The binder covers a surface made of an exposed β-strand, a neighbouring helix and adjoining loops on an AsnC family transcriptional regulator from Jannaschia helgolandensis.

The target sequence is: MDHNIDETDRRILRQLQTDTTPSLDALAERVSLSRNACWRRIRRLEEAGVIRERVAHLDAARLGLGLSVLILIRVGAHDPSWLAKFQTVVAAMPEIQGAHRMTGDLDYVLRVRVRDVADYDRFYKALISRVQMADISASFVMEDIKDTTALPI

The starting design, an 89-residue minibinder, is: NLPEEVGKELIEEVIEKLENDPLTTVEAIQLVIDLWRTLKALGSELAAKVKFRVRSIFDPNGDPDSPDSYILVEFVGDDDEERTFRLPQ

Backbone model:
């Protein structure tokens, strides 16, 4: 993290990570800066990579992507050849929103978003046809208690 | 009370179908998801007790067509007892 982030920068970041619809003028007013000072801080934060990208967050249910699945994976042979193939397959499948190597008894967890159970089955069959695994456990997300991209800054 | 009584009957019906009906994997998963959603809509506390997981078991060669490869549905209803139902891949 860039250690040049002051409290005014943090106020800007807190606003931007939750809502980017206000104009630059409105944002600047909210953080007690001139338009130009606010713009310069944002540009610096982008150039430093603190603001990685600006994207719209979409409502998955309204887009027909109603099913979220956590897939827990254990591999039998965890050699570099397998890992390279796994990384390639994960990168190619847009249903996989996250893939994380785990400590402990599990090897990986996948965060998956699909339309419904039939679509999950299609995705699952595509996954297992491309990568060999010893054990796969799928748990289906039934309720979102909290689901945010906001960092605790 | 009526939501809890209806909820227990629904759980029993799902267990019976998982045990006795020739379900595809999609049908089995959908059945349990629909059960959970129905319990939640009824306001039944049994929604918090119902759990399920789908586990894929592969033979050592990873061949999904092998008779040693299958799917388990692991289900917990209202009695806290885990039941397993075997399905083909």
């Amino acid at each position: 993290m860039d250690h040049n982030i002051d409290e005014t920068d943090r106020r800007i970041l807190r606003q931007l990570q939750t809502d980017t619809t206000p104009s630059l003028d409105a944002l600047a007013e909210r953080v007690s800066l001139s338009r130009n000072a606010c713009w310069r801080r944002i540009r610096r934060l982008e150039e430093a990579g603190v603001i990685r990208e600006r994207v719209a967050h979409l409502d998955a249910a309204r887009l027909g992507l109603g099913l979220s699945v956590l897939i827990l994976i254990r591999v039998g042979a965890h050699d570099p050849s397998w890992l390279a193939k796994f990384q390639t397959v994960v990168a190619a499948m847009p249903e996989i929103q996250g893939a994380h190597r785990m400590t402990g008894d599990l090897d990986y967890v996948l965060r998956v978003r699909v339309r419904d159970v039939a679509d999950y089955d299609r995705f699952y069959k595509a996954l297992i046809s491309r990568v060999q695994m010893a054990d796969i456990s799928a748990s289906f997300v039934m309720e979102d208690i909290k689901d945010t991209t906001a960092l605790p800054i | 009370n009526l939501p809890e009584e209806v909820g227990k009957e629904l759980i029993e019906e799902v267990i019976e179908k998982l045990e006795n009906d020739p379900l595809t994997t999609v049908e089995a998963i959908q059945l349990v998801i629909d059960l959970w959603r129905t319990l939640k809509a009824l306001g039944s506390e049994l929604a918090a007790k119902v759990k399920f997981r789908v586990r894929s078991i592969f033979d050592p060669n990873g061949d999904p067509d092998s008779p040693d490869s299958y799917i388990l549905v692991e289900f917990v209803g209202d009695d806290d007892e885990e039941r397993t139902f075997r399905l083909p891949q």

The binder's first strand pairs with the target's strand at Ile136 and Ala138, while its second helix lies across Val117, Phe140 and Met142. Throughout, residues numbered above 100 are the target's, and the others are the binder's. Each step alters the template, meaning the best design so far. All structures and outcomes are computed by a model, and none is measured in the laboratory.

Does glutamine in place of Pro64 make this a better binder? Prediction: yes, it does. Proline in this loop only rests against Ile128. Glutamine keeps that contact, touches Gln132 and hydrogen bonds to the backbone of Ile128, Val131 and Met133. Its amide probably helps by engaging exposed backbone groups, which proline's ring cannot do. This design becomes the template.

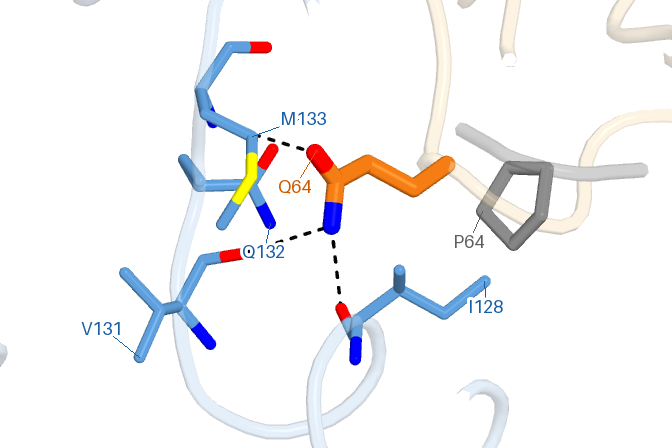
Glutamine in place of Pro64 beside Ile128, Val131, Gln132 and Met133, with the old side chain gray, the new one orange and target residues blue. Only one of the repeated predictions is pictured each time, with dashes for its possible hydrogen bonds; only those that persist from model to model count as bonds in the text.

Does tyrosine in place of Arg55 sacrifice binding strength? Prediction: no, strength is about preserved. This strand position loses its salt bridge with Asp135 but still lies against Ser137, which gains a hydrogen bond from the binder's Arg53. The salt bridge seems dispensable, or its loss is offset. The template keeps arginine.

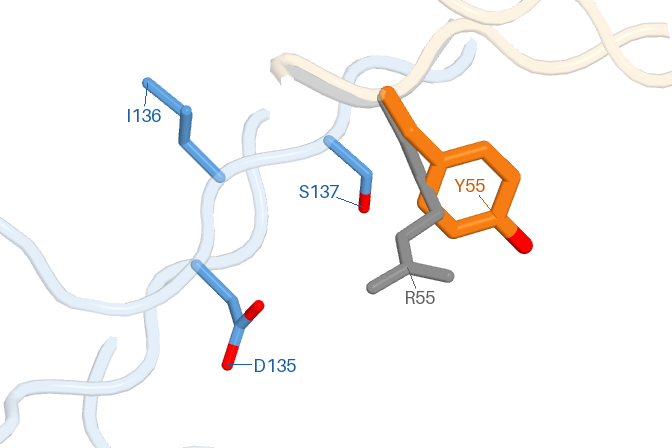
Tyrosine in place of Arg55, with the target's Asp135, Ile136 and Ser137.

Could valine in place of Ile29, with tyrosine in place of Phe52, weaken the interaction? Prediction: yes, it likely weakens it greatly. On the helix, the shorter valine keeps Val117 and Phe140 but no longer reaches Tyr120. On the strand, tyrosine keeps Phe140 and adds Met142, bringing a hydroxyl into a greasy patch. Either change could be costly, and neither is kept.

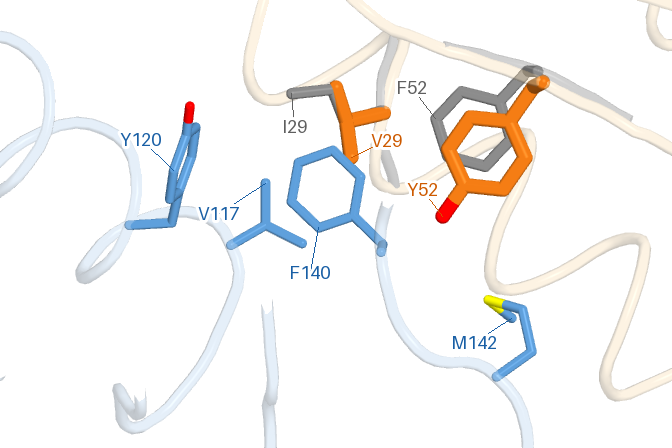
Valine in place of Ile29 and tyrosine in place of Phe52, with the target's Val117, Tyr120, Phe140 and Met142.

Could methionine in place of Gln30, with glutamate in place of Ile71, give a tighter hold? Prediction: no, a looser hold. Methionine settles against Val117, which glutamine only grazes. On the second strand, however, glutamate gives up most of isoleucine's contact with Tyr124, and Ser56 stops packing on that ring too. A charge beside the ring may cost more than methionine gains, so the template stands.

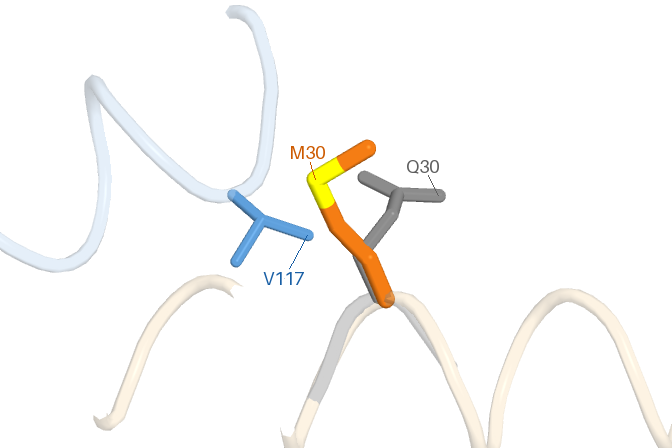
Methionine in place of Gln30, with the target's Val117.

Does methionine in place of Ser56, with leucine in place of Phe58, make a better binder? Prediction: no, a much worse one. Methionine keeps the strand pairing and reaches Ile128 and Ile136, but cannot form serine's hydrogen bond to Tyr124. Leucine stays on Met133 and touches Ala134, yet loses phenylalanine's contacts with Ile128 and Ile136. Moving bulk between these strand positions apparently spoils the fit, and both substitutions are dropped.

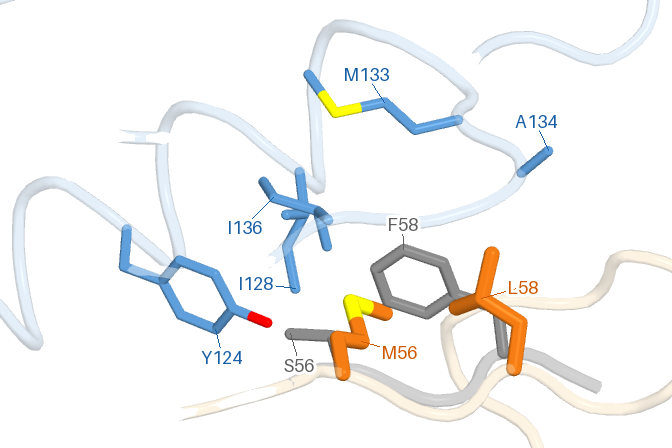
Methionine in place of Ser56 and leucine in place of Phe58, with the target's Tyr124, Ile128, Met133, Ala134 and Ile136.

Does methionine in place of Phe58 sacrifice binding strength? Prediction: yes, a great deal. Phenylalanine spans Ile128, Met133 and Ile136, whereas methionine holds only Ile128. Nearby, Gln64 loses its hydrogen bonds to Val131 and Met133. Since this substitution comes alone, it suggests that the broad, rigid ring both fills the hydrophobic patch and steadies the binder's loop. Phenylalanine stays.

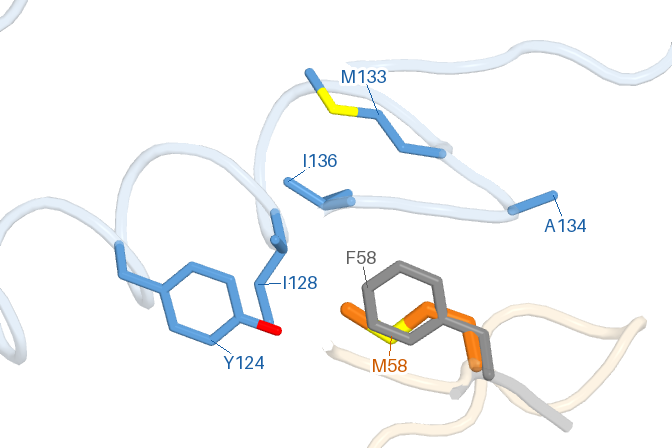
Methionine in place of Phe58, with the target's Tyr124, Ile128, Met133, Ala134 and Ile136.

Could threonine in place of Ser56, with methionine in place of Gln64, weaken the interaction? Prediction: yes, it likely does. Threonine preserves the hydrogen bond to Tyr124 and adds packing on Ile136. Methionine touches Ile128 but forfeits glutamine's bonds to the target backbone. That loss may matter, as may threonine's extra branch, but the pair cannot be separated here. Neither is carried forward.

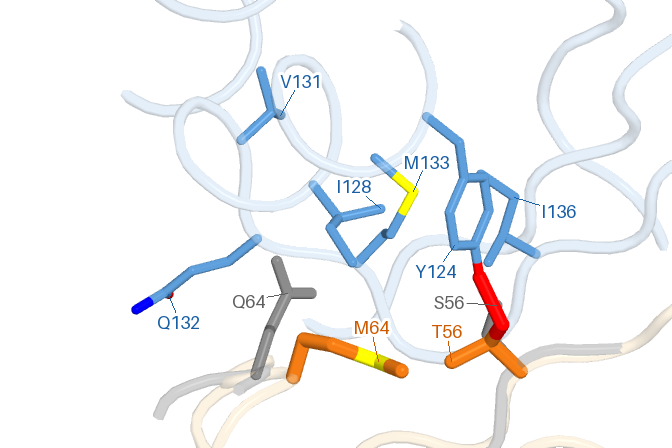
Threonine in place of Ser56 and methionine in place of Gln64, with the target's Tyr124, Ile128, Val131, Gln132, Met133 and Ile136.

Could alanine in place of Ser56, with valine in place of Ile57, give a tighter hold? Prediction: no, the hold stays similar. Alanine loses the hydrogen bond to Tyr124 but keeps the packing and the backbone pairing with Ile136. Next along the strand, valine gives up only a glancing contact with Asp135. Small size may therefore matter more than a hydroxyl at position 56. The template is unchanged.

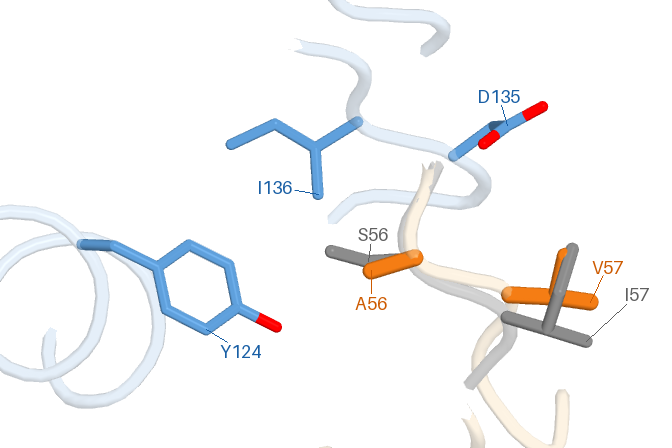
Alanine in place of Ser56 and valine in place of Ile57, with the target's Tyr124, Asp135 and Ile136.

Does methionine in place of both Ser56 and Phe58 make a better binder? Prediction: no, a far worse one. Met56 lies against Tyr124 and Ile136 without serine's side-chain hydrogen bond, while Met58 leaves Ile128 and Ile136 and only brushes Met133. Replacing the ring alone is already very costly, and extra bulk at 56 offers no apparent rescue. The pair is set aside.

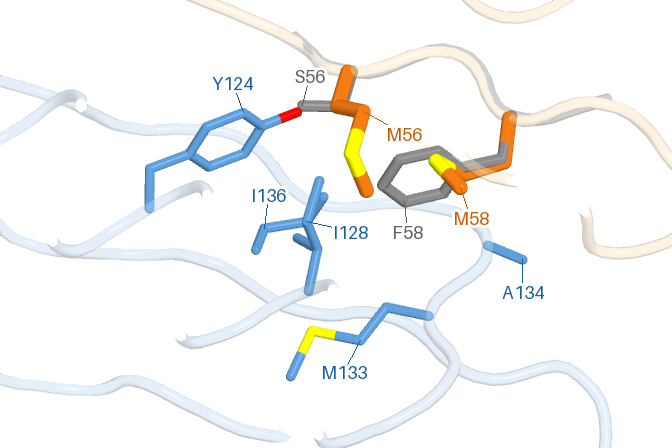
Methionine in place of Ser56 and Phe58, with the target's Tyr124, Ile128, Met133, Ala134 and Ile136.

Does histidine in place of Ile57, with leucine in place of Gln64, sacrifice binding strength? Prediction: no, strength improves. Histidine hydrogen bonds to Asp135, which isoleucine scarcely meets, and Ser56 gains contact with Ile136. Leucine keeps Ile128 but abandons glutamine's hydrogen bonds, so those are evidently not essential. A polar partner for the aspartate is a plausible benefit, though neither substitution is tested alone. Both enter the template.

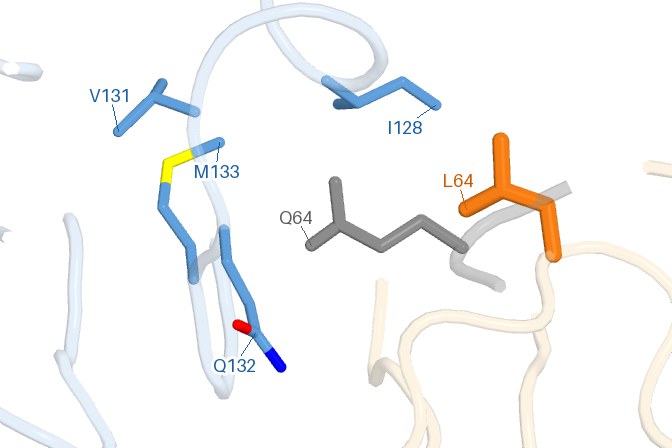
Leucine in place of Gln64, with the target's Ile128, Val131, Gln132 and Met133.

Could glutamine in place of Arg55 weaken the interaction? Prediction: yes, it likely does. In this template arginine rests on Ser137 without a salt bridge, and glutamine only skims Ile136 and Ser137. Tyrosine, tolerated earlier, keeps the Ser137 contact, so a side chain large enough to cover it may matter more than charge. Arginine remains.

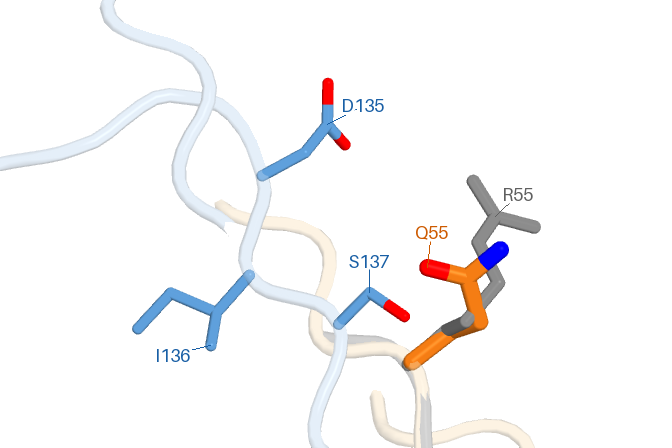
Glutamine in place of Arg55, with the target's Asp135, Ile136 and Ser137.

Could serine in place of Trp36, with glutamine in place of Ile71, give a tighter hold? Prediction: yes, a tighter hold. Serine surrenders most of tryptophan's contact with Met142 and Glu143, while neutral glutamine stays against Tyr124 as isoleucine does. Phe58 gains Ala134 and Asp135, and Ile29 loses Tyr120. The binder may be settling differently along the strand, but the contacts do not clearly explain the gain. Both substitutions join the template.

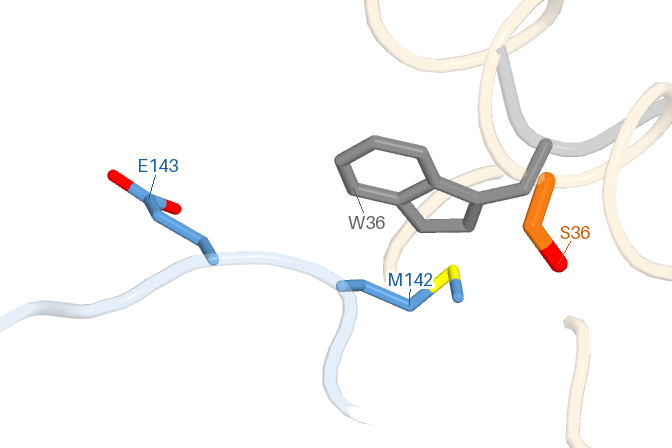
Serine in place of Trp36, with the target's Met142 and Glu143.

Does valine in place of Ile29, with leucine in place of Phe58, make a better binder? Prediction: no, a worse one. Valine retains Val117 and Phe140. Leucine keeps Ile128, Met133, Ile136 and the backbone bond to Ala134, but loses the packing on Ala134 and Asp135. Both side chains shrink, probably leaving the interface less well filled, and neither is adopted.

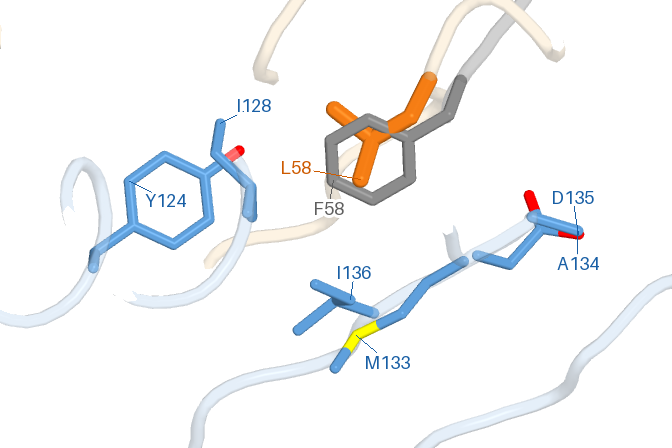
Leucine in place of Phe58, with the target's Tyr124, Ile128, Met133, Ala134, Asp135 and Ile136.

Does lysine in place of His57, with glutamate in place of Gln71, sacrifice binding strength? Prediction: yes, heavily. Despite its opposite charge, lysine fails to replace histidine's hydrogen bond to Asp135, which pairs with Arg55 instead. Glutamate again draws back from Tyr124, and Ser56 loses packing on Tyr124 and Ile136. Both losses plausibly contribute, and the template stands.

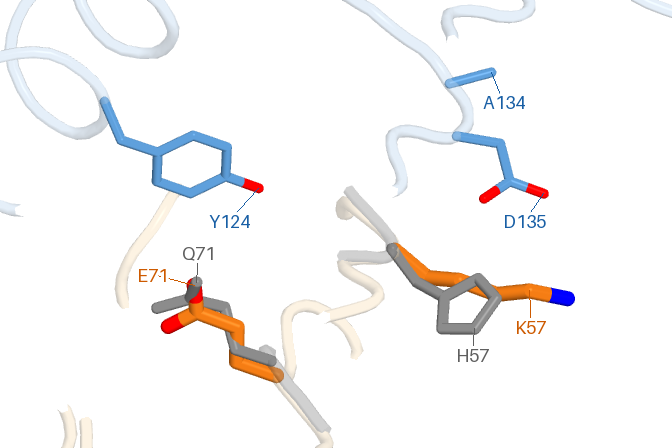
Lysine in place of His57 and glutamate in place of Gln71, with the target's Tyr124, Ala134 and Asp135.

Could glutamate in place of Pro60 weaken the interaction? Prediction: yes, it likely does. The backbone of this loop proline hydrogen bonds to Gln132, whereas glutamate makes no lasting contact, and Leu64 slips off Ile128. Proline's rigidity probably holds the loop in a shape that suits the target, and it is retained.

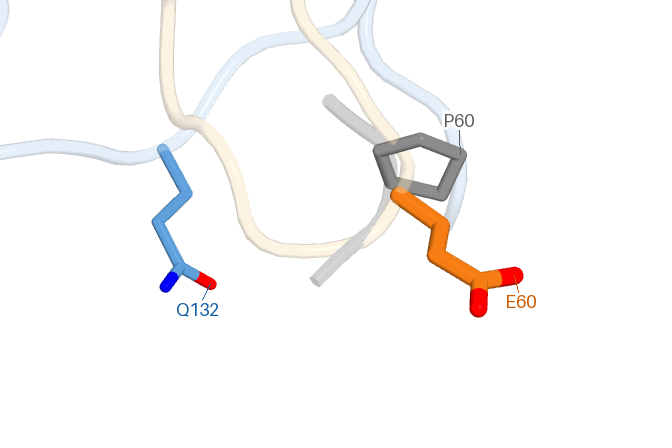
Glutamate in place of Pro60, with the target's Gln132.

Could arginine in place of His57, with leucine in place of Gln71, give a tighter hold? Prediction: no, a looser hold. Leucine preserves the contact with Tyr124, but arginine finds no stable partner, and Asp135 again pairs with Arg55. As with lysine, positive charge seems a poor substitute for histidine's placement, though leucine may share the cost. Neither is kept.

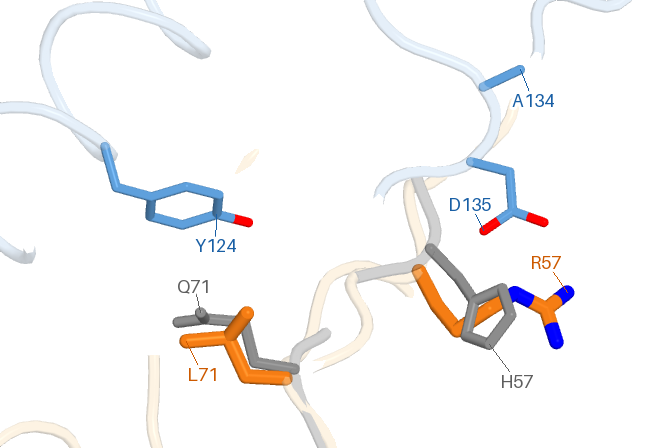
Arginine in place of His57 and leucine in place of Gln71, with the target's Tyr124, Ala134 and Asp135.

Does glycine in place of Arg55, with histidine in place of Pro60, make a better binder? Prediction: no, a far worse one. Glycine has no side chain to cover Ser137 and may loosen the strand. Histidine loses proline's backbone bond to Gln132, although the binder's Asn61 forms one instead. Both substitutions probably add flexibility where the binder needs a settled shape, and both are dropped.

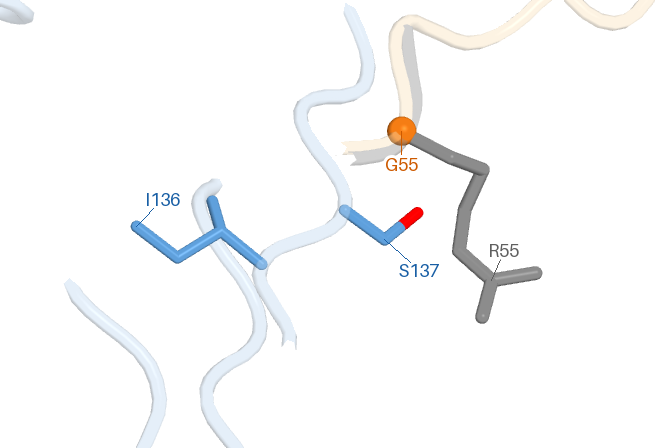
Glycine in place of Arg55, with the target's Ile136 and Ser137.

The best design overall carries Ser36, His57, Leu64 and Gln71. It is predicted to bind far better than the starting design, and its interface is modelled with confidence.

Its sequence is: NLPEEVGKELIEEVIEKLENDPLTTVEAIQLVIDLSRTLKALGSELAAKVKFRVRSHFDPNGDLDSPDSYQLVEFVGDDDEERTFRLPQ

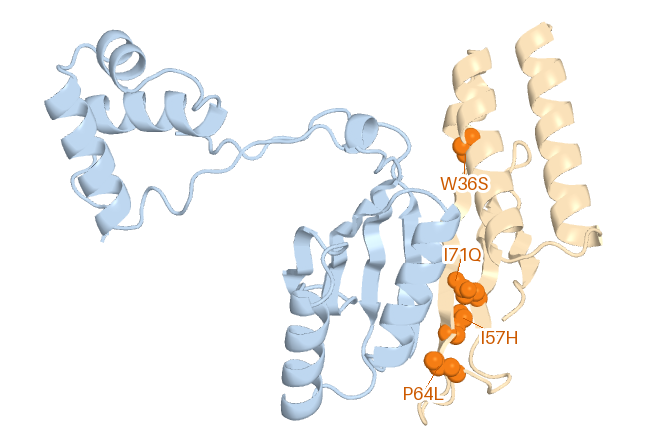
The whole final complex, with the target pale blue, the binder pale orange and side chains that differ from the start as orange spheres.

For this target, the predictions favor a binder strand whose positions 58, 56 and 54 pair with the backbone of Ala134, Ile136 and Ala138. The clearest preference is phenylalanine at 58, covering Ile128, Met133 and Ile136. Around it they favor a small residue at 56 beside Tyr124, histidine at 57 facing Asp135, and arginine or tyrosine at 55 over Ser137. In the loop, proline suits 60, and glutamine or, alongside His57, leucine suits 64.

The best model also covers Val117 and Phe140 with Val26, Ile29, Ile33 and Phe52, and joins Lys40 to Glu143, though none of these binder positions is tested alone. Tryptophan at 36 appears unnecessary when neutral glutamine at 71 rests on Tyr124.

The predictions argue most directly against methionine at 58, glutamine at 55 and glutamate at 60. With less certainty, because these come in pairs, they also discourage leucine at 58, larger residues at 56, long basic side chains at 57, glutamate at 71, valine at 29, glycine at 55 and histidine at 60.